# Nanobody swaps against N-acetylmuramoyl-L-alanine amidase

The target is N-acetylmuramoyl-L-alanine amidase from a candidate division TA06 bacterium.

Target sequence: MKTKWIKSPNCDERECECISMIVIHYTALSLSETIKRFKDKNSEASAHYIIDRDGSITQMVKDEKKAWHAGESEFEGKSHVNGFSIGIELVNWGPLRKKGGRFYTWKNDWSEPYDGETPVISKDGCWQPFSEEQYESLVQLMKTLLRRYPSITRERIKGHCDLCVPRGRKIDPGDAFDWGKVLGAVFT

Starting nanobody, numbered sequentially along the chain: QVQLQESGGGLVQAGGSLRLSCAASGRIYEQVYMGWFRQAPGKEREFVATVRLIVGVIVYADFVKGRFTLSRDNAKNMVYLQMNSLKPEDTAVYYCGAMLPYLDPIRPKRYGYWGQGTQVTVSS

Here is the predicted structure of the unmutated complex.
Amino acid sequence: MKTKWIKSPNCDERECECISMIVIHYTALSLSETIKRFKDKNSEASAHYIIDRDGSITQMVKDEKKAWHAGESEFEGKSHVNGFSIGIELVNWGPLRKKGGRFYTWKNDWSEPYDGETPVISKDGCWQPFSEEQYESLVQLMKTLLRRYPSITRERIKGHCDLCVPRGRKIDPGDAFDWGKVLGAVFT
Amino acid sequence: QVQLQESGGGLVQAGGSLRLSCAASGRIYEQVYMGWFRQAPGKEREFVATVRLIVGVIVYADFVKGRFTLSRDNAKNMVYLQMNSLKPEDTAVYYCGAMLPYLDPIRPKRYGYWGQGTQVTVSS
Repeated sequence: MKTKWIKSPNCDERECECISMIVIHYTALSLSETIKRFKDKNSEASAHYIIDRDGSITQMVKDEKKAWHAGESEFEGKSHVNGFSIGIELVNWGPLRKKGGRFYTWKNDWSEPYDGETPVISKDGCWQPFSEEQYESLVQLMKTLLRRYPSITRERIKGHCDLCVPRGRKIDPGDAFDWGKVLGAVFT
Repeated sequence: QVQLQESGGGLVQAGGSLRLSCAASGRIYEQVYMGWFRQAPGKEREFVATVRLIVGVIVYADFVKGRFTLSRDNAKNMVYLQMNSLKPEDTAVYYCGAMLPYLDPIRPKRYGYWGQGTQVTVSS
């Protein structure tokens, strides 16, 4: 598994060195915009890994350091999920706008329709799908992390939406993310 | 490029109700959250409620849950805050804000656009 290293300044020490969770995000930005954001001290944001549409992996924070990805968060009564988790960002626009039978990202002008993959439709909206290359790289990365950090169980692999406080503050990875595919592949 | 204007503030007795409105104009299609914050004299601006415009997900601060209801009218580019069971501690200037989708919608420093604010005063 080939991983490119680009250091983010937006990290600090973990108070507990027990890494026990993986948190899945989408970026709402391109890879380059995400790297720029995570290198900017003023953003106060980072993640350990970014997975681009072609499956390439960029690491920006070492596993043993705390990345700033979950914000106000809670799992099983324990706050500050950044302190005991690995944050993984998938390059993806998230929800798409719909107008006149066409789709648009949040960045597209109404004159520039979304021209990507066929959106996933759910009761909550229309979503950019994740690529097969992203799923393959994510599964490979998660298997590596599970070998390294055996405290990460199936129940401790969550979306940002499952952890954020208050609930609803974040909606990633959204309804296009295929949990069954990923968890099925990782735990077989 | 985005203009926000609040209305609907005023003086009300404790236990009363007010409905705040926020009219958005300009290039609002790039803004994913619209929300309400409030600021009492000498205090920092604090989160009240926000809606993710594309998917309609609404988030409330814990202190207002059950008393305030946020709603939207995307056709008119309006967001509303229905405030019931008002208390003297709800007295503040209420601001409408708008922000980008990758930022934290409960952090006021992350909002890129603000209205001028509308005063809400709740008498005991």

All structures and binding outcomes here are computed predictions, not assay measurements.

## Step 1: Arg107His

Adding Arg107His to the binder should make binding much weaker. In the starting design, our first baseline, this CDR3 arginine forms a salt bridge with the target's Glu72. Histidine is shorter and mostly uncharged at neutral pH, so it probably cannot replace that pairing. The variant has no reliable docked structure, and Arg107 stays.

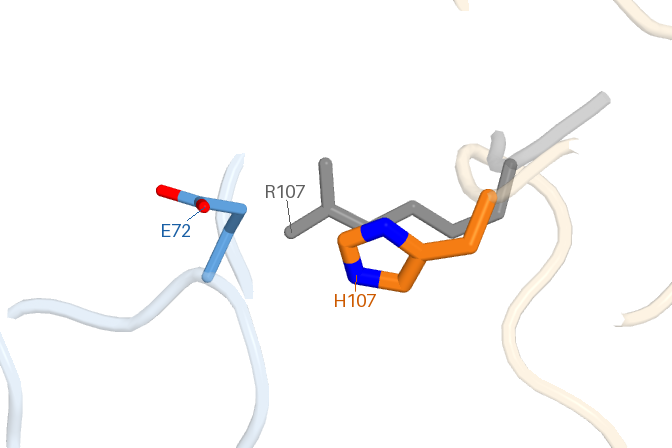
Arg107His near Glu72, with the old side chain in gray, the new one in orange and target residues in blue. Each close-up shows one of several predicted models, with close polar atoms joined by dashes; the text follows the consensus of the predictions, so the two can differ.

## Step 2: Pro101Ala

Compared with the baseline, Pro101Ala produces far looser predicted binding. Pro101 in CDR3 rests against the target's Trp106, and with alanine the complex cannot be modelled with confidence. Proline offers a ring to lay against an aromatic face and also restricts the backbone, so the loss could involve packing, loop shape or both.

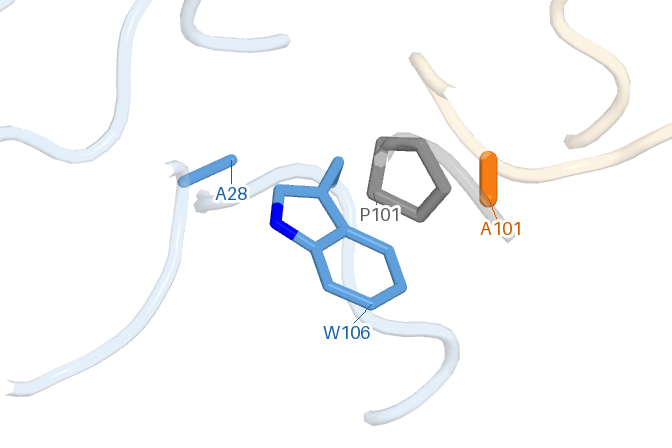
Pro101Ala with target residues Ala28 and Trp106.

## Step 3: Arg110Lys

Modelled engagement of the target strengthens with Arg110Lys. The CDR3 arginine hydrogen-bonds to the backbone of the target's Asn42 and Ser43, lies against Ser43 and forms a salt bridge with Glu44. Lysine keeps the charge but only grazes Ser43 and Glu44, while the binder's Glu30 picks up a contact with target Trp106.

The local contacts get thinner, so they do not explain the gain, though a small shift in how the binder sits might. Arg110Lys joins the baseline.

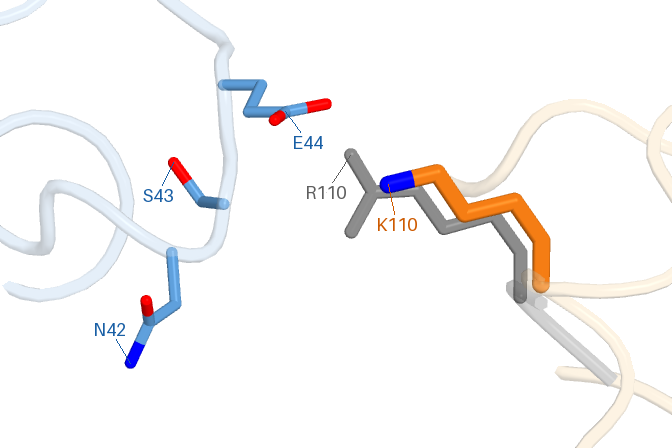
Arg110Lys with target residues Asn42, Ser43 and Glu44.

## Step 4: Val55Tyr

If Val55Tyr is applied, predicted binding drops sharply. Val55 in CDR2 nestles against a hydrophobic patch formed by the target's Pro95, Trp127 and Ile171. The tyrosine variant gives no trustworthy binding arrangement, plausibly because a long aromatic side chain overfills a spot that suits valine.

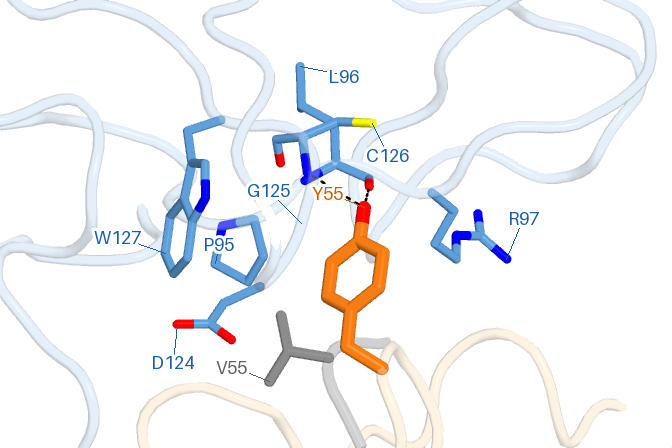
Val55Tyr with target residues including Pro95, Arg97, Asp124 and Trp127.

## Step 5: Val55Gly

For Val55Gly, the computed effect on binding is strongly unfavorable. Glycine removes the side chain that meets the target's Pro95, Trp127 and Ile171, and the binder's placement again becomes uncertain. Taken with the tyrosine result, this suggests that the patch needs filling by something compact and nonpolar. Val55 stays.

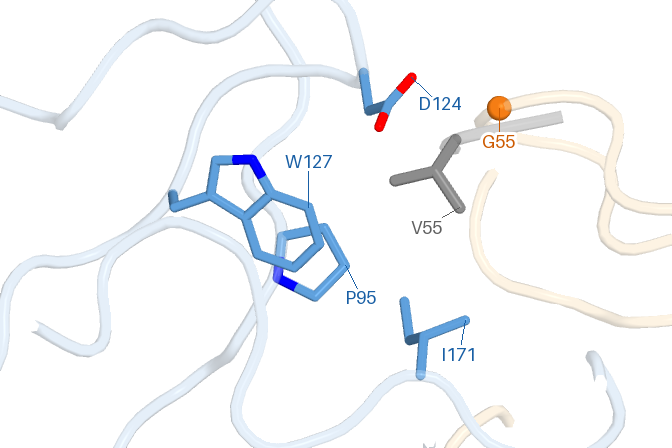
Val55Gly with target residues Pro95, Asp124, Trp127 and Ile171.

## Step 6: Asp104Ser

Asp104Ser is predicted to reduce affinity greatly relative to the baseline. Asp104 in CDR3 sits against the target's Arg169 and forms a salt bridge with it. Serine can hydrogen-bond but has no negative charge to offer the arginine, a likely reason why no dependable complex emerges.

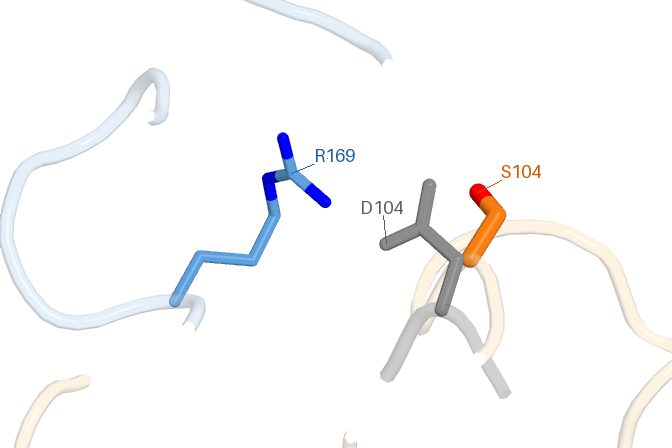
Asp104Ser with target residue Arg169.

## Step 7: Ile106Tyr

Putting Ile106Tyr into the binder should weaken binding considerably. This CDR3 isoleucine contacts Pro166 and Arg169 in a target loop. Tyrosine brings a broader, more rigid group with a polar tip, which may not fit beside that loop. The model is too uncertain to show where the ring would go.

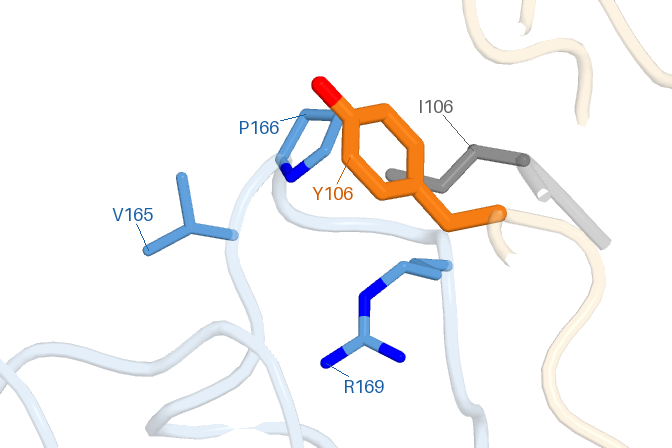
Ile106Tyr with target residues Val165, Pro166 and Arg169.

## Step 8: Val57Tyr

Against the baseline, Val57Tyr gives much looser predicted binding. Val57 in CDR2 lies on the target's Gly168 and Ile171, whereas the tyrosine variant has no convincing docked position. Because glycine lacks a side chain, the binder can come close to the target backbone here, and a large ring could obstruct that approach.

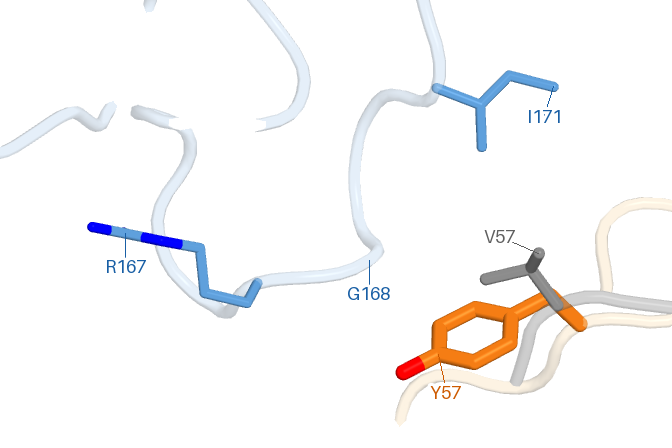
Val57Tyr with target residues Arg167, Gly168 and Ile171.

## Step 9: Ile106Leu

Predicted engagement wanes with Ile106Leu, though less than with tyrosine. Leucine touches the same target residues as isoleucine, Pro166 and Arg169, and the binder's Tyr29 even gains a contact with target Arg97. Nothing in those contacts accounts for the decline. Since both replacements fare worse, isoleucine's particular shape, branched close to the backbone, may matter. Ile106 stays.

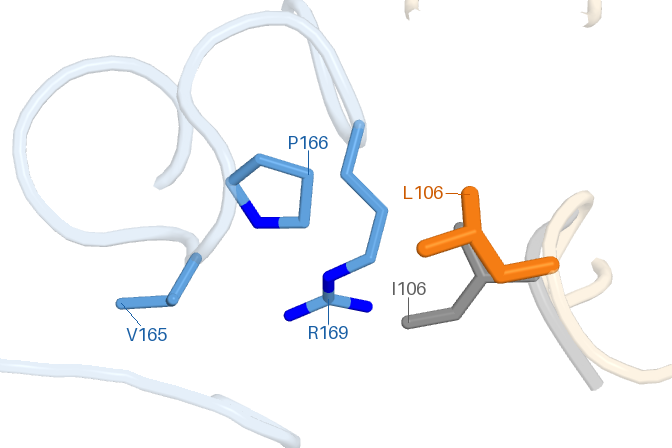
Ile106Leu with target residues Val165, Pro166 and Arg169.

## Step 10: Val57Gln

With Val57Gln, binding is expected to go down. Glutamine still meets the target's Gly168 but gives up valine's contact with Ile171. Elsewhere, binder Tyr29 loses target Lys107, binder Glu30 loses target Trp106, and binder Tyr102 loses a backbone hydrogen bond to target Lys170.

Those scattered losses suggest that the whole binder sits a little differently. Both glutamine and tyrosine are longer and more polar than valine, so a short hydrophobic side chain seems the better match, and Val57 stays.

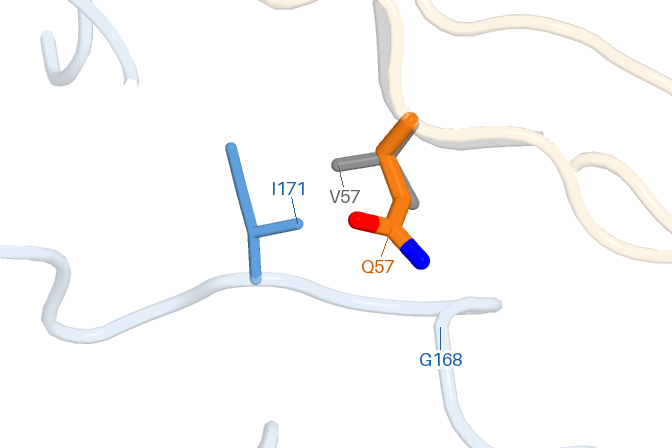
Val57Gln with target residues Gly168 and Ile171.

## Step 11: Leu100Trp

The modelled effect of Leu100Trp on binding is very unfavorable. Leu100 in CDR3 leans on the target's Trp106, as do the binder's Val32, Pro101 and Tyr102. With so many neighbors around that ring, there may be no room for another indole. The variant yields no credible bound structure and is dropped.

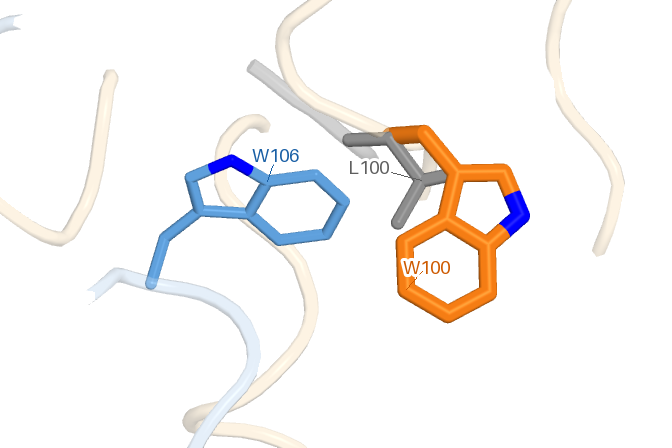
Leu100Trp with target residue Trp106.

## Step 12: Met99Ala

Met99Ala is predicted to enhance affinity over the baseline. Neither methionine nor alanine at this CDR3 position makes a lasting contact with the target, although the binder's Arg52 now reaches target Pro95. Any benefit is therefore probably indirect: a smaller side chain may let the binding loops settle differently. Met99Ala is carried forward alongside Arg110Lys.

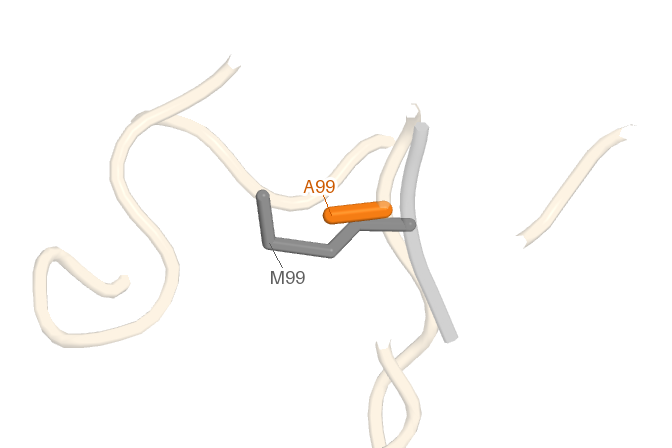
Met99Ala, with no target residue close enough to be drawn.

## Step 13: Asp104Gln

Adding Asp104Gln should make binding far weaker. The baseline's aspartate pairs with the target's Arg169, while glutamine leaves the binding geometry unresolved. Serine and glutamine differ in length, but both are neutral and both fare badly. That points to the negative charge as the likely requirement, so Asp104 stays.

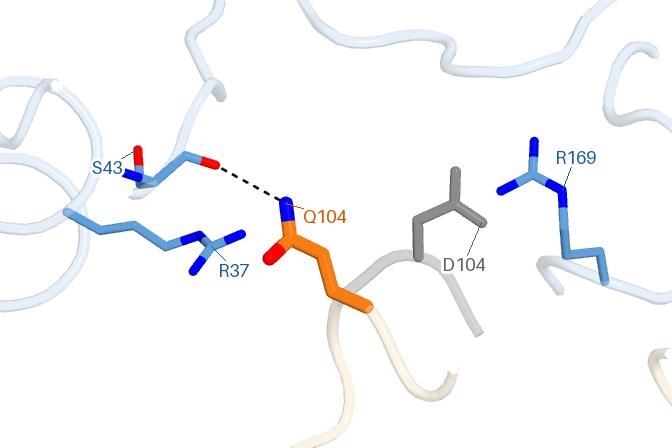
Asp104Gln with target residues Arg37, Ser43 and Arg169.

## Step 14: Arg52Trp

Compared with the baseline, Arg52Trp produces roughly equivalent predicted binding. At this CDR2 position, tryptophan covers the same target residues as arginine, Pro95 and Ile171. Both are nonpolar, so arginine's charge is probably not essential.

Some contacts disappear elsewhere: binder Glu30 with target Trp106, binder Val55 with target Trp127, and the salt bridge that binder Lys110 has by now formed with target Glu44. With no net gain, the baseline is unchanged.

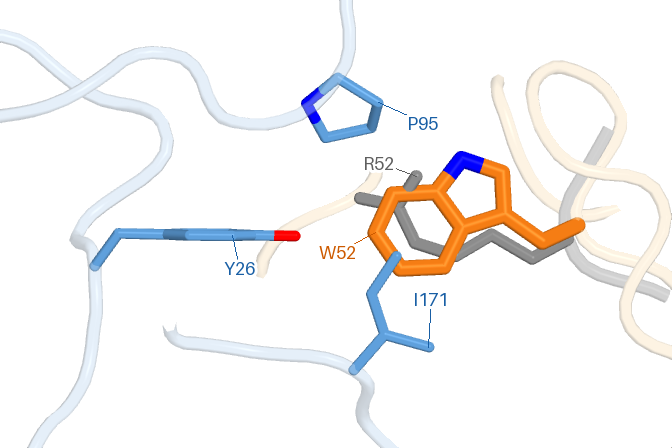
Arg52Trp with target residues Tyr26, Pro95 and Ile171.

## Step 15: Tyr102Ile

Computed engagement falls off steeply with Tyr102Ile. Tyr102 in CDR3 touches the target's Leu29, Arg37 and Trp106 and makes a backbone hydrogen bond to Arg37. Isoleucine keeps all of this except the Trp106 contact. Binder Glu30 also loses that tryptophan and binder Arg52 loses target Pro95, while binder Ile106 picks up target Pro166.

A reasonable inference is that it takes an aromatic ring to span the distance from Leu29 and Arg37 to Trp106. The swap is not kept.

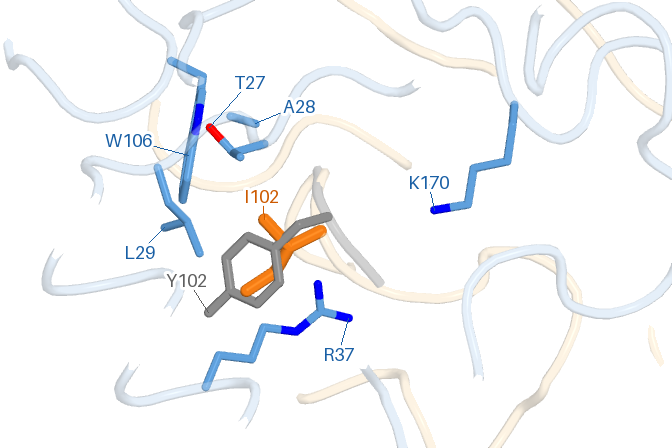
Tyr102Ile with target residues including Leu29, Arg37, Trp106 and Lys170.

## Step 16: Arg52His

If Arg52His is applied, predicted binding goes up. Histidine keeps arginine's contact with the target's Ile171 and lets go of Pro95, while the binder's Pro101 gains a backbone hydrogen bond to target Lys170.

Arginine and tryptophan are both large and perform alike here, so the smaller histidine may allow neighboring CDR3 to seat better against the target loop. Arg52His enters the baseline with Met99Ala and Arg110Lys.

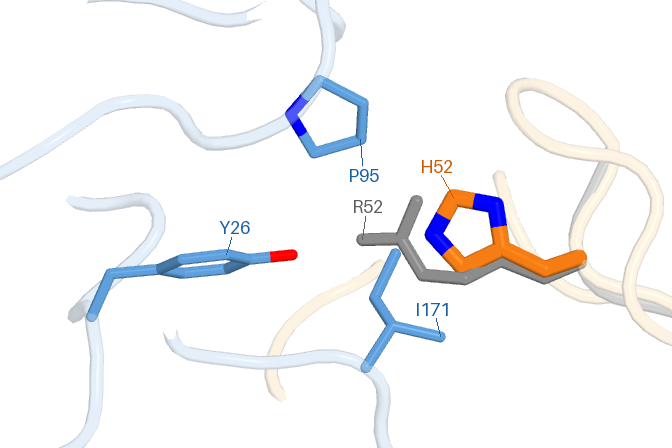
Arg52His with target residues Tyr26, Pro95 and Ile171.

## Step 17: Val59Tyr

Val59Tyr comes out as strongly unfavorable for predicted binding. Val59 in CDR2 rests on the target's Pro166 and Gly168. Tyrosine keeps both and extends to Arg169, and binder Pro101 gains a contact with target Ala28. However, the hydrogen bond from binder Tyr33 to the backbone of Arg169 disappears, as does the one between Pro101 and target Lys170.

The ring probably nudges this target loop out of register with the binder, and the extra surface does not make up for it. Val59 stays.

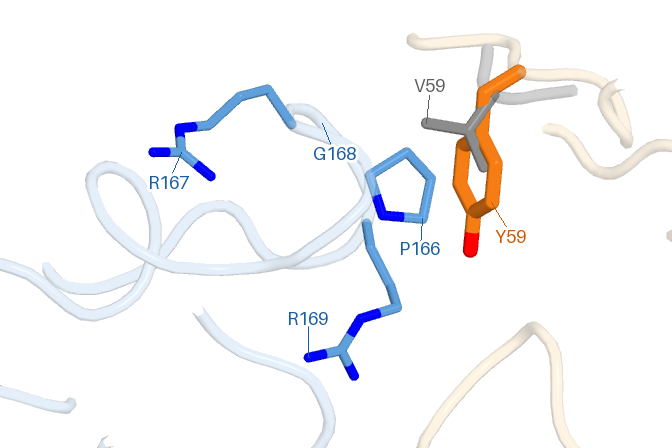
Val59Tyr with target residues Pro166, Arg167, Gly168 and Arg169.

## Step 18: Tyr102Phe

Tyr102Phe is predicted to leave affinity about where it is. Phenylalanine reproduces tyrosine's contacts with the target's Leu29, Arg37 and Trp106, including the backbone hydrogen bond to Arg37. Set beside the isoleucine result, this suggests that the ring matters and the hydroxyl is dispensable. The baseline keeps tyrosine.

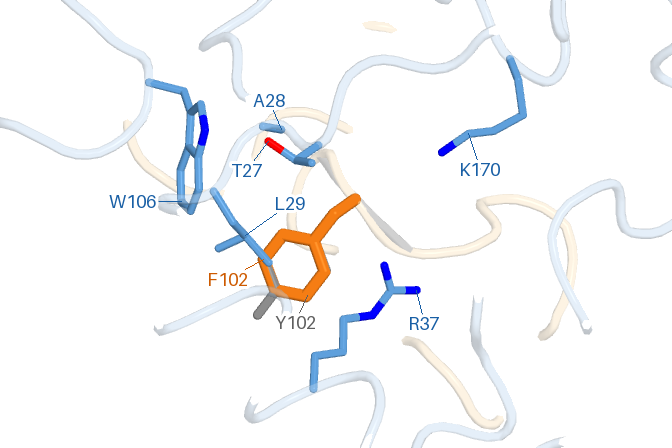
Tyr102Phe with target residues including Leu29, Arg37, Trp106 and Lys170.

## The resulting design

The best design overall is the one from step 16, carrying Arg52His/Met99Ala/Arg110Lys. It is predicted to bind far better than the starting nanobody, and its interface is modelled with confidence.

Final sequence: QVQLQESGGGLVQAGGSLRLSCAASGRIYEQVYMGWFRQAPGKEREFVATVHLIVGVIVYADFVKGRFTLSRDNAKNMVYLQMNSLKPEDTAVYYCGAALPYLDPIRPKKYGYWGQGTQVTVSS

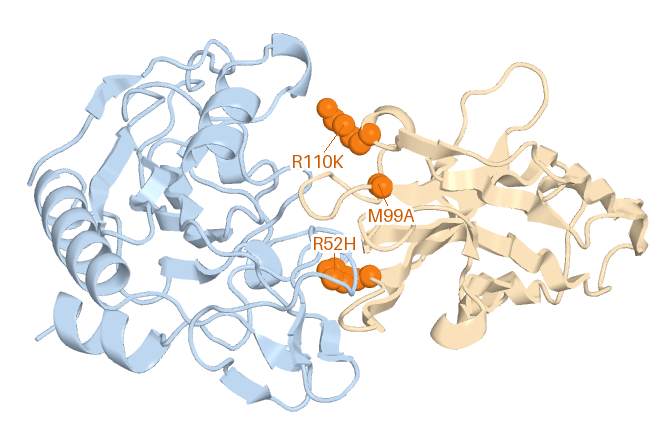
The whole final complex, with the target in pale blue, the binder in pale orange and the side chains that differ from the start as orange spheres.

## What this target wants from a binder

The predictions favor close packing around the target's Trp106. The binder supplies this through Leu100, Pro101 and an aromatic ring at position 102, with help from Glu30 and Val32 in CDR1. Tyrosine and phenylalanine serve about equally at 102.

Along the target loop from Pro166 to Ile171, and the adjoining Pro95 and Trp127, they favor compact branched side chains: valine at binder positions 55, 57 and 59, and isoleucine at 106. The hydrogen bonds from binder Tyr33, Pro101 and Leu103 to this loop look worth protecting.

They also favor complementary charges. Binder Asp104 pairs with target Arg169, while binder Arg107, Lys109 and Lys110 all form salt bridges with target Glu44 in the final model, Arg107 having started out at Glu72.

The predicted gains come from smaller side chains at binder positions 52, 99 and 110, apparently through indirect effects. What the models argue against is putting large aromatics at 55, 57, 59, 100 or 106, stripping away Val55 or the rings at 101 and 102, and giving up the charge at 104 or 107.